Designing a minibinder against a TerB family protein

The target was a TerB family tellurite resistance protein from Oceanospirillales.

Target sequence: MLQKLFQWFEQEAEEPEKDTRVELAAAVLMVEVIMADHEVSADEEQVLKERISESLKLPDDEVEAMMAEARKEQEQTLDLYQYTTVINEQFSPTEKYLLLVDLWLLAYANGNVHRYEDALVRKVSDLLYMSHSDFIQAKHEARDQSAAD

Starting binder: SRLEERKREMDRDYPEFKRMLREMMEKFGKSEELIRRFRRIERLMERLYRENNFRRFKRLYERFREAYRELMQ

In silico complex, binder last:
Amino acid sequence: MLQKLFQWFEQEAEEPEKDTRVELAAAVLMVEVIMADHEVSADEEQVLKERISESLKLPDDEVEAMMAEARKEQEQTLDLYQYTTVINEQFSPTEKYLLLVDLWLLAYANGNVHRYEDALVRKVSDLLYMSHSDFIQAKHEARDQSAAD
Amino acid sequence: SRLEERKREMDRDYPEFKRMLREMMEKFGKSEELIRRFRRIERLMERLYRENNFRRFKRLYERFREAYRELMQ
Repeated sequence: MLQKLFQWFEQEAEEPEKDTRVELAAAVLMVEVIMADHEVSADEEQVLKERISESLKLPDDEVEAMMAEARKEQEQTLDLYQYTTVINEQFSPTEKYLLLVDLWLLAYANGNVHRYEDALVRKVSDLLYMSHSDFIQAKHEARDQSAAD
Repeated sequence: SRLEERKREMDRDYPEFKRMLREMMEKFGKSEELIRRFRRIERLMERLYRENNFRRFKRLYERFREAYRELMQ
């Protein structure tokens, strides 16, 4: 058993595994939405930071590093599928719904939702296997929260 | 939420891993080579914990716990 234990851990350490954390996957989707077709303002960056901190339950000292890593991943990605796959494997239906609300909040952070942002959130929702009613309900919930100011 | 539950689970399990590791090193750490191999296990689990890698952490924690139960009877 002892030698088998060492073999398990040594194999795991040596294996070239794509090990995308679920927090990173969610943060990449958030960055993708907020950067859809424009540069991000300081106010929008603060909204992104708050969503990453609160929704992903990250300690304050990890939030800035997560944002930086997510920006690099978003710049290099050609396909969101790898990130939505991680989320589908690790999030409950409720967690996916709450993520969808966060994506809409980020889309609203720069004012009215443009067609590109709407289409992007639709694509993510489809890849997460969310129903049309969940998509619309999350959009309305985020709009109501944004309308508070 | 499922993310909060996974974080709470990992936060509970990591101190237990450290305790089990300490006990196993005390019983089986008879040579510098064995101690070095146990420390590699510790460093990997610490990295996975710091990175919130719930999937890999849970998989390896369960294997470690199984080995602990069998070896420490």

All structures and binding outcomes here came from computed models of the complex, not from measurements.

The first variant put E5L in helix 1 and L60A and R63Y in helix 3 of the starting binder, which had no reliable docking position. It outperformed the start in silico and became the parent. Ala60 sat against the target's Trp8 and Phe9, and Tyr63 against its Leu5 and Trp8. Alanine may have made room for those rings while tyrosine helped bury them.

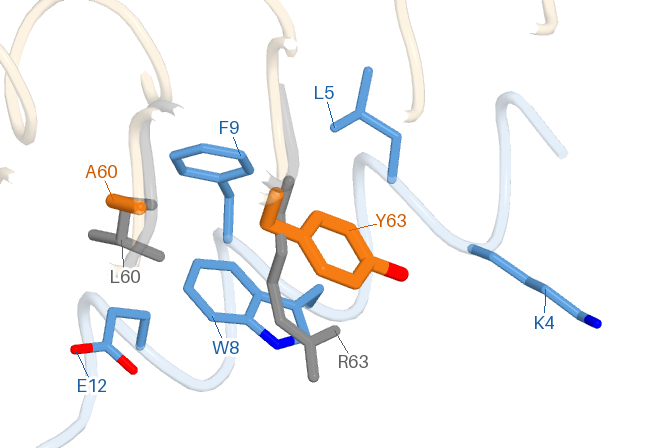
R63Y and L60A (old side chains gray, new orange) near target Leu5, Trp8 and Phe9 (blue). Dashes in these pictures mark polar contacts in a single prediction; the description keeps to bonds found in a majority of the models.

Next came L3E and D13N in helix 1, with K58Y and R59K in helix 3. Only Arg59 had steady partners, target Trp8 and Glu12. The variant was predicted to bind more tightly and was kept. In a shifted pose, Tyr58 lay on the target's Phe91, Ser92 and Pro93, Lys59 preserved the Glu12 salt bridge, and binder Arg2 paired with target Asp102. This additional patch probably helped.

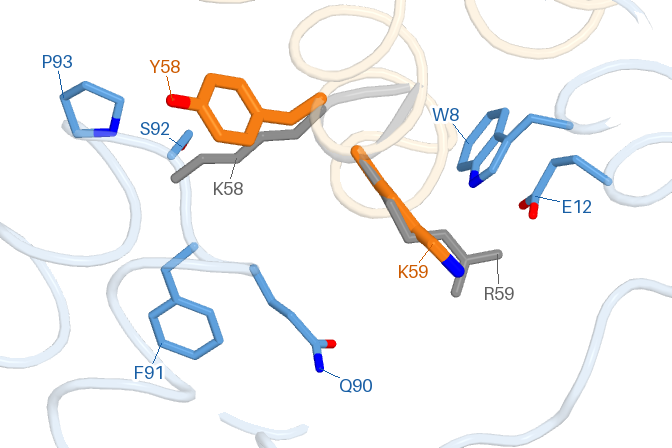
R59K and K58Y near target Trp8, Glu12, Phe91 and Pro93.

E9D shortened a hydrogen-bond partner of target Ser92 and Thr94. In helix 2, R37N and I41L replaced an arginine on target Gln3, Phe6 and Glu10 and an isoleucine on target Leu5, Phe6 and Phe9. The combination was a poorer predicted binder. Asp9 missed the Thr94 backbone, Asn37 retained only Phe6, and Leu41 lost Phe6, losses that may have added up.

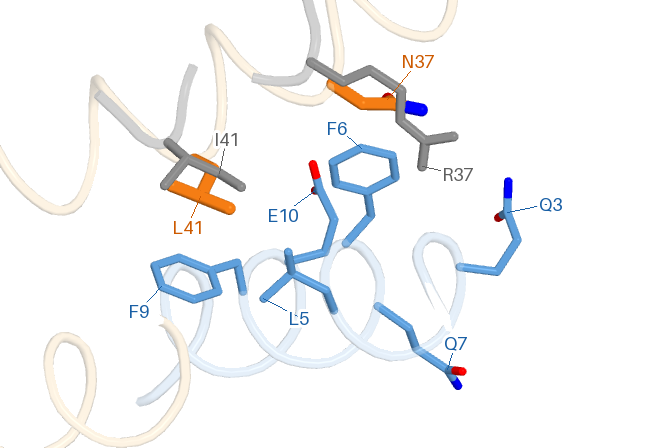
I41L and R37N near target Leu5, Phe6, Phe9 and Glu10.

E9P altered the same glutamate, alongside F38Y, where phenylalanine covered target Leu2 and Phe6. Predicted binding was far weaker. The binder moved, leaving Pro9 grazing target Ala68 and Tyr38 on Phe6 alone. Proline cannot make glutamate's hydrogen bonds and may also have distorted helix 1.

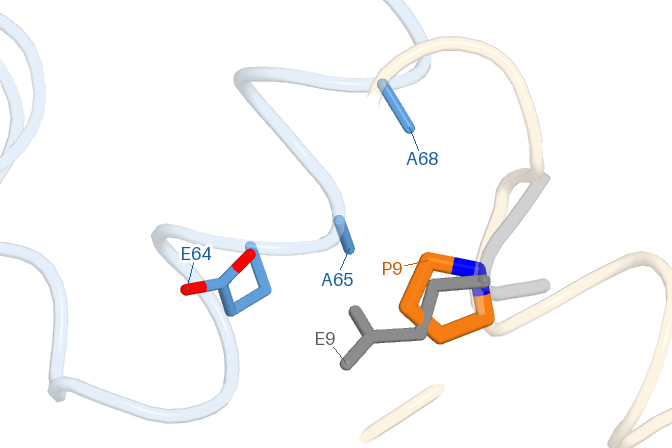
E9P near target Glu64, Ala65 and Ala68.

E9N and Y58T changed two residues holding the target's Phe91 to Thr94 stretch. The pair underperformed in silico. Asn9 had no lasting contact and Thr58 touched only Thr94, suggesting that the shorter side chains could not span this patch.

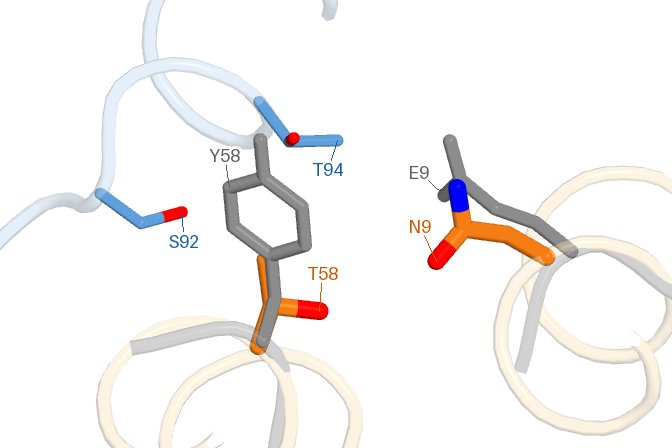
Y58T and E9N near target Ser92 and Thr94.

R2I, E9F and L71M followed. Besides Glu9's hydrogen bonds, these affected Arg2 on target Leu98 and Asp102, and helix 3's Leu71 on target Met1 and Leu2. The variant was predicted to bind more weakly. Met71 kept both partners, but Ile2 and Phe9 found none, pointing to lost polar contacts as the likely cost.

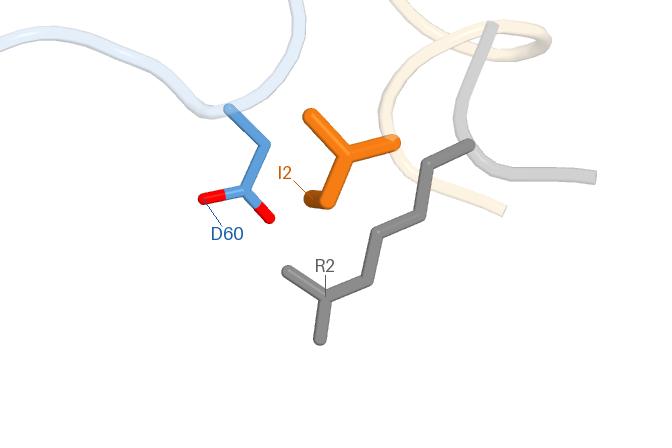
R2I near target Asp60.

R2I was also paired with R55F, replacing a helix 3 arginine that bridged target Glu23 and Glu95 and leaned on target Phe91. This was a much poorer predicted binder. The pose shifted and neither new residue engaged, plausibly because hydrophobic groups cannot pair with the target's carboxylates.

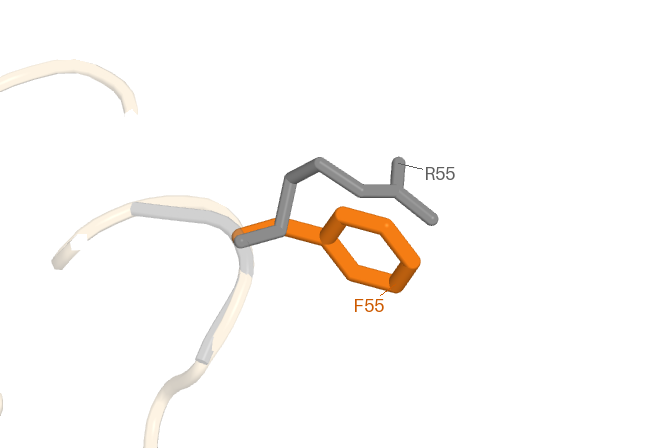
R55F, with no target residue close enough to draw.

E9R, Y58W and K59E reversed the charges facing target Thr94 and Glu12 and enlarged the ring on target Pro93. In silico, the variant underperformed. The binder relocated, with Arg9 bridging target Asp61 and Glu62 and Trp58 on target Leu58 and Pro59. Binder Glu59 remained near Glu12, where repulsion probably replaced attraction.

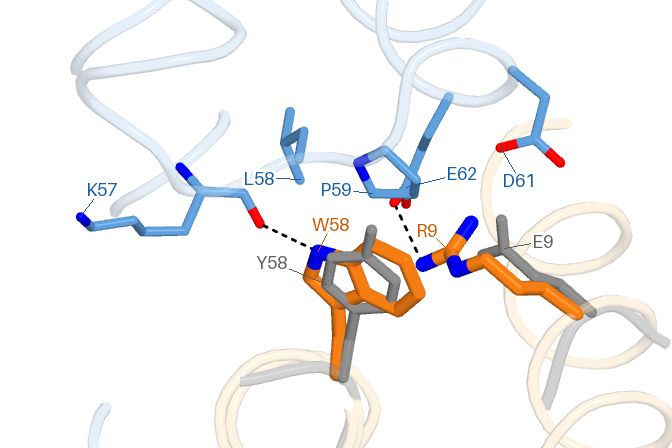
E9R and Y58W near target Leu58, Pro59, Asp61 and Glu62.

With E9D, Y58E and L71K, the mutations fell on residues touching the target's Phe91 to Thr94 stretch and N-terminus. Modelled binding weakened greatly. Asp9 and Glu58 made no steady contacts, and Lys71 kept only target Met1. Charged groups were presumably poor substitutes for the packing surfaces of tyrosine and leucine.

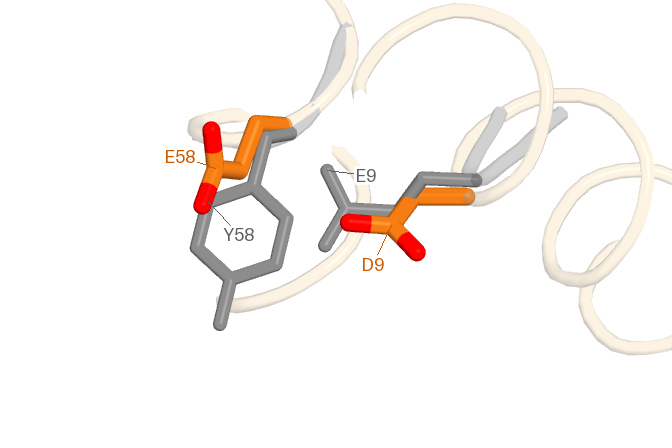
Y58E and E9D, with no target residue within drawing range.

Y58Q and Y63Q exchanged the tyrosines resting on target Phe91 to Pro93 and on target Leu5 and Trp8. The result was a poorer predicted binder. Gln58 disengaged, Gln63 kept only Trp8, and binder Glu9 lost hydrogen bonds. Flexible amides apparently could not stand in for broad rings.

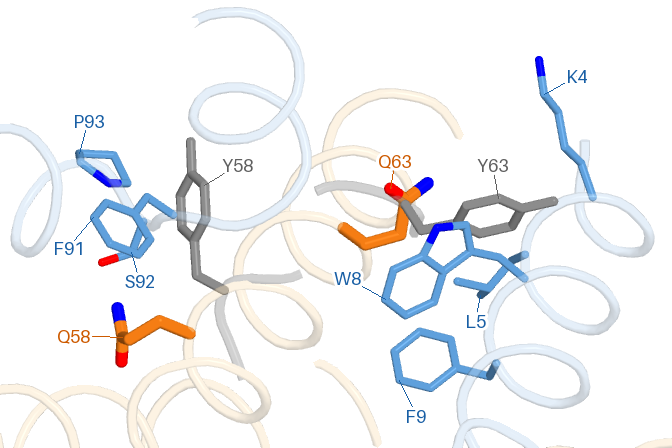
Y63Q and Y58Q near target Leu5, Trp8, Phe91 and Pro93.

L34N changed a helix 2 leucine on target Phe6, and N53E a loop residue with no steady partner. This variant outperformed the parent in silico and replaced it. Asn34 still touched Phe6 and Glu53 stayed free, so the contacts did not explain the gain.

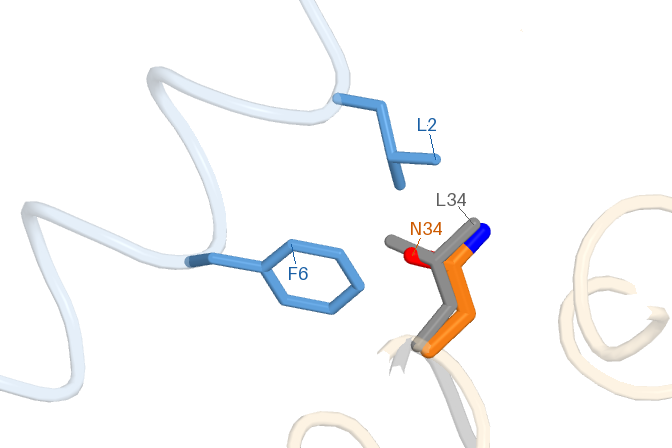
L34N near target Leu2 and Phe6.

R6L, M10A and R37G came next. In helix 1, Arg6 lay near target Lys57 and Met10 had no partner, while Arg37 held target Gln3, Phe6 and Glu10. Predicted binding tightened, and all three were carried forward. Leu6 settled on target Thr94 and Leu98, and Gly37 only brushed Phe6. Trading charge repulsion for packing may have outweighed the loss of Arg37's contacts.

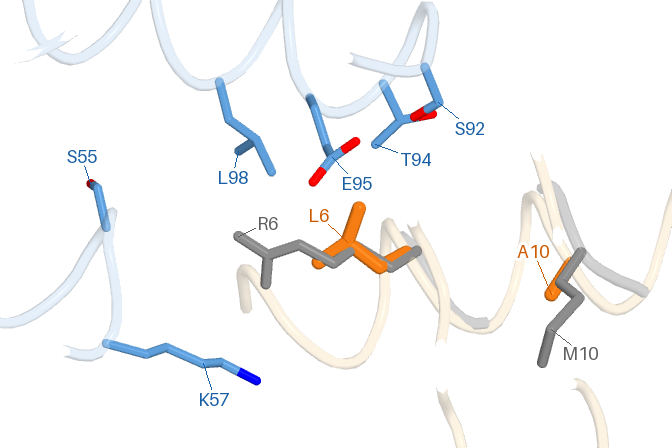
R6L and M10A near target Lys57, Thr94 and Leu98.

L6Y, E9S, R55H and Y63T together altered contacts with target Thr94 and Leu98, its Glu23 and Glu95, and its Leu5 and Trp8. The variant underperformed badly in silico. In a new pose, Tyr6 kept only Leu98, Thr63 only Trp8, and Ser9 nothing, while His55 met target Lys57. Several anchors probably failed at once.

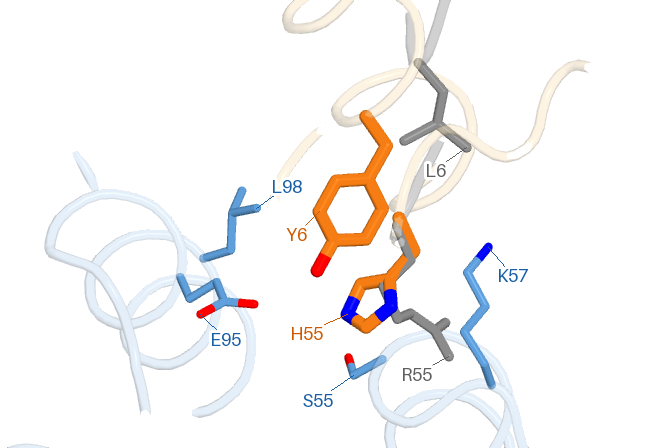
R55H and L6Y near target Lys57, Glu95 and Leu98.

R2Y, R56S and L71K replaced Arg2, then on target Ser55 and Leu98, Arg56, which held target Glu12 by side chain and backbone, and Leu71 at the target's N-terminus. Binding was predicted to be far weaker. No dependable pose emerged, so the loss could not be traced to particular new contacts.

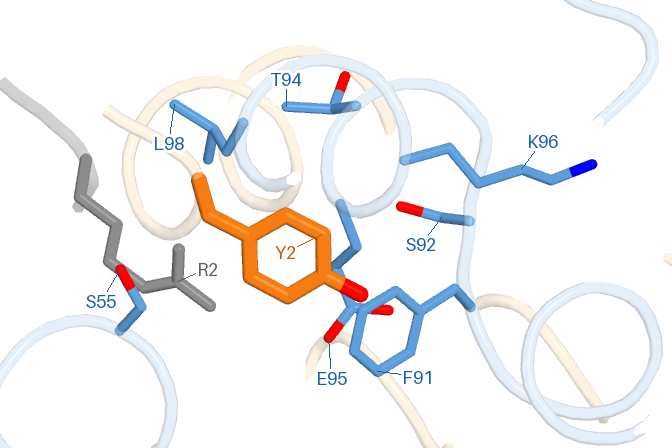
R2Y overlaid on the parent's pose, near target Ser55 and Leu98.

R2M and L71Y revisited two of those sites, joined by L44V in helix 2, where leucine touched target Phe9, Glu12 and Ala13. This made a poorer predicted binder. All three kept their packing partners, and Tyr71 added a hydrogen bond to target Met1's backbone. Losing Arg2's bond to the target's Ser55 backbone and Lys59's contact with target Trp8 may have mattered more.

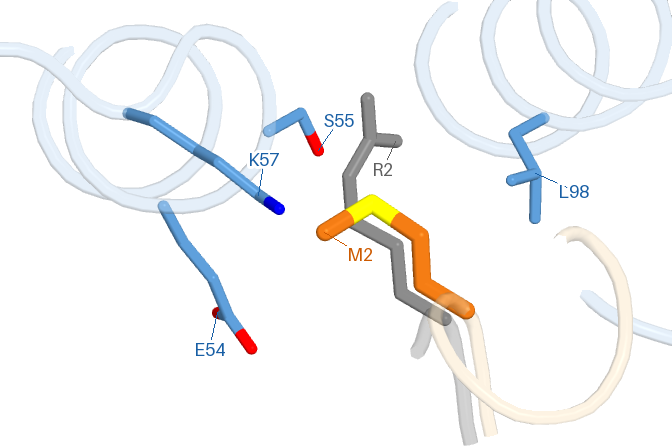
R2M near target Ser55 and Leu98.

P15R in helix 1 and E62T in helix 3 changed residues without steady target contacts. The variant was a better predicted binder and became the parent. Neither new residue engaged the target, though binder Tyr58 regained target Phe91, a contact lost earlier. Removing a proline may have steadied helix 1, but that mutation was not tested alone.

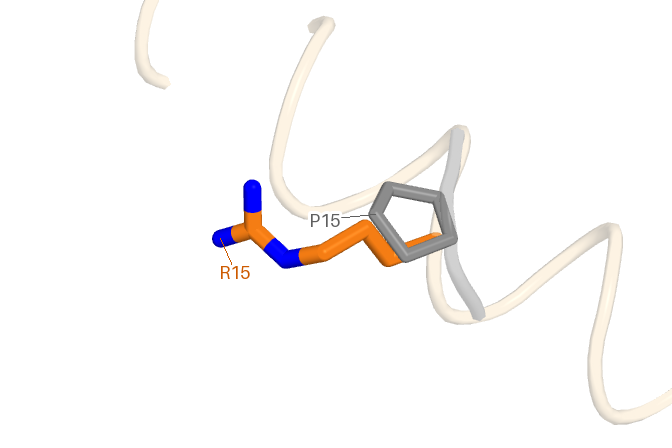
P15R, with no target residue near enough to show.

L5I, G37S and L71I altered a leucine grazing target Thr94 and Leu98, a glycine grazing target Phe6, and the leucine on target Met1 and Leu2. Together they underperformed in silico. Both isoleucines kept the same partners and Ser37 rested on Phe6, so the contacts offered no clear reason. Isoleucine's lower helix preference than leucine's was one possibility.

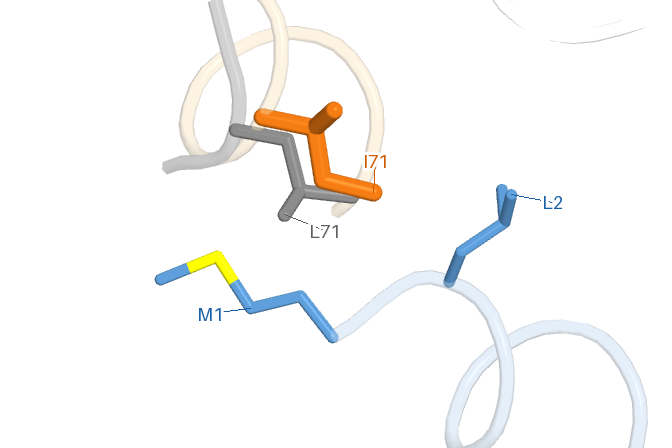
L71I near target Met1 and Leu2.

E53H changed the free loop position, and R55L the arginine that bridged target Glu23 and Glu95 and lay along its Val22, Gln90 and Phe91. The variant was predicted to bind more weakly. His53 stayed free, while Leu55 touched Phe91 and Glu95 without salt bridges, whose loss was the likely cause.

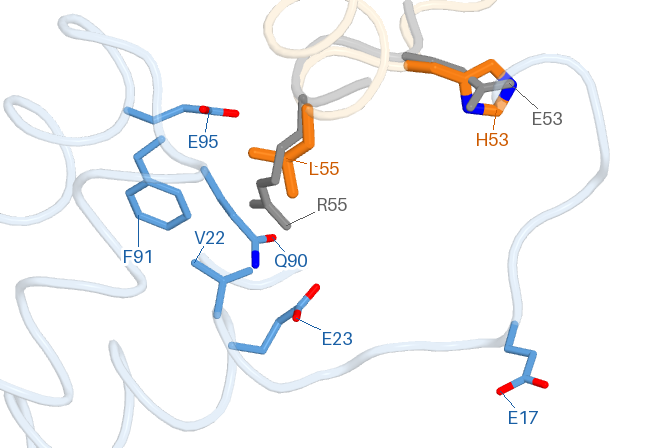
R55L and E53H near target Glu23, Phe91 and Glu95.

The best design, a far better predicted binder than the start, carried L3E, E5L, R6L, M10A, D13N, P15R, L34N, R37G, N53E, K58Y, R59K, L60A, E62T and R63Y.

Final binder: SREELLKREADRNYREFKRMLREMMEKFGKSEENIRGFRRIERLMERLYRENEFRRFYKAYTYFREAYRELMQ

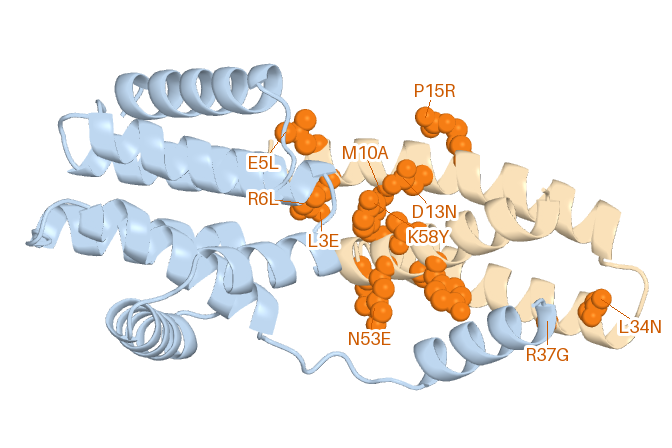
The final complex, with the target pale blue, the binder pale orange and side chains changed from the start as orange spheres.

The predictions favored a binder covering two regions. The target's N-terminal stretch, including Leu2, Leu5, Phe6, Trp8 and Phe9, took a hydrophobic face built from binder Phe38, Ile41, Leu44, Tyr63, Phe64 and Leu71 around a small Ala60. At its edge, positive binder residues Arg40, Arg56 and Lys59 met target Glu10 and Glu12.

Around the target's Phe91 to Asp102, the models favored a binder with tyrosine at 58 and leucine at 6 for packing, glutamate at 9 for hydrogen bonds, and arginines at 2 and 55 for salt bridges. Mutations always came in groups, so these individual roles remained inferences. The predictions argued against replacing Glu9, Leu71 or either of those arginines, trading the interface tyrosines for smaller polar residues, and placing a negative charge beside target Glu12.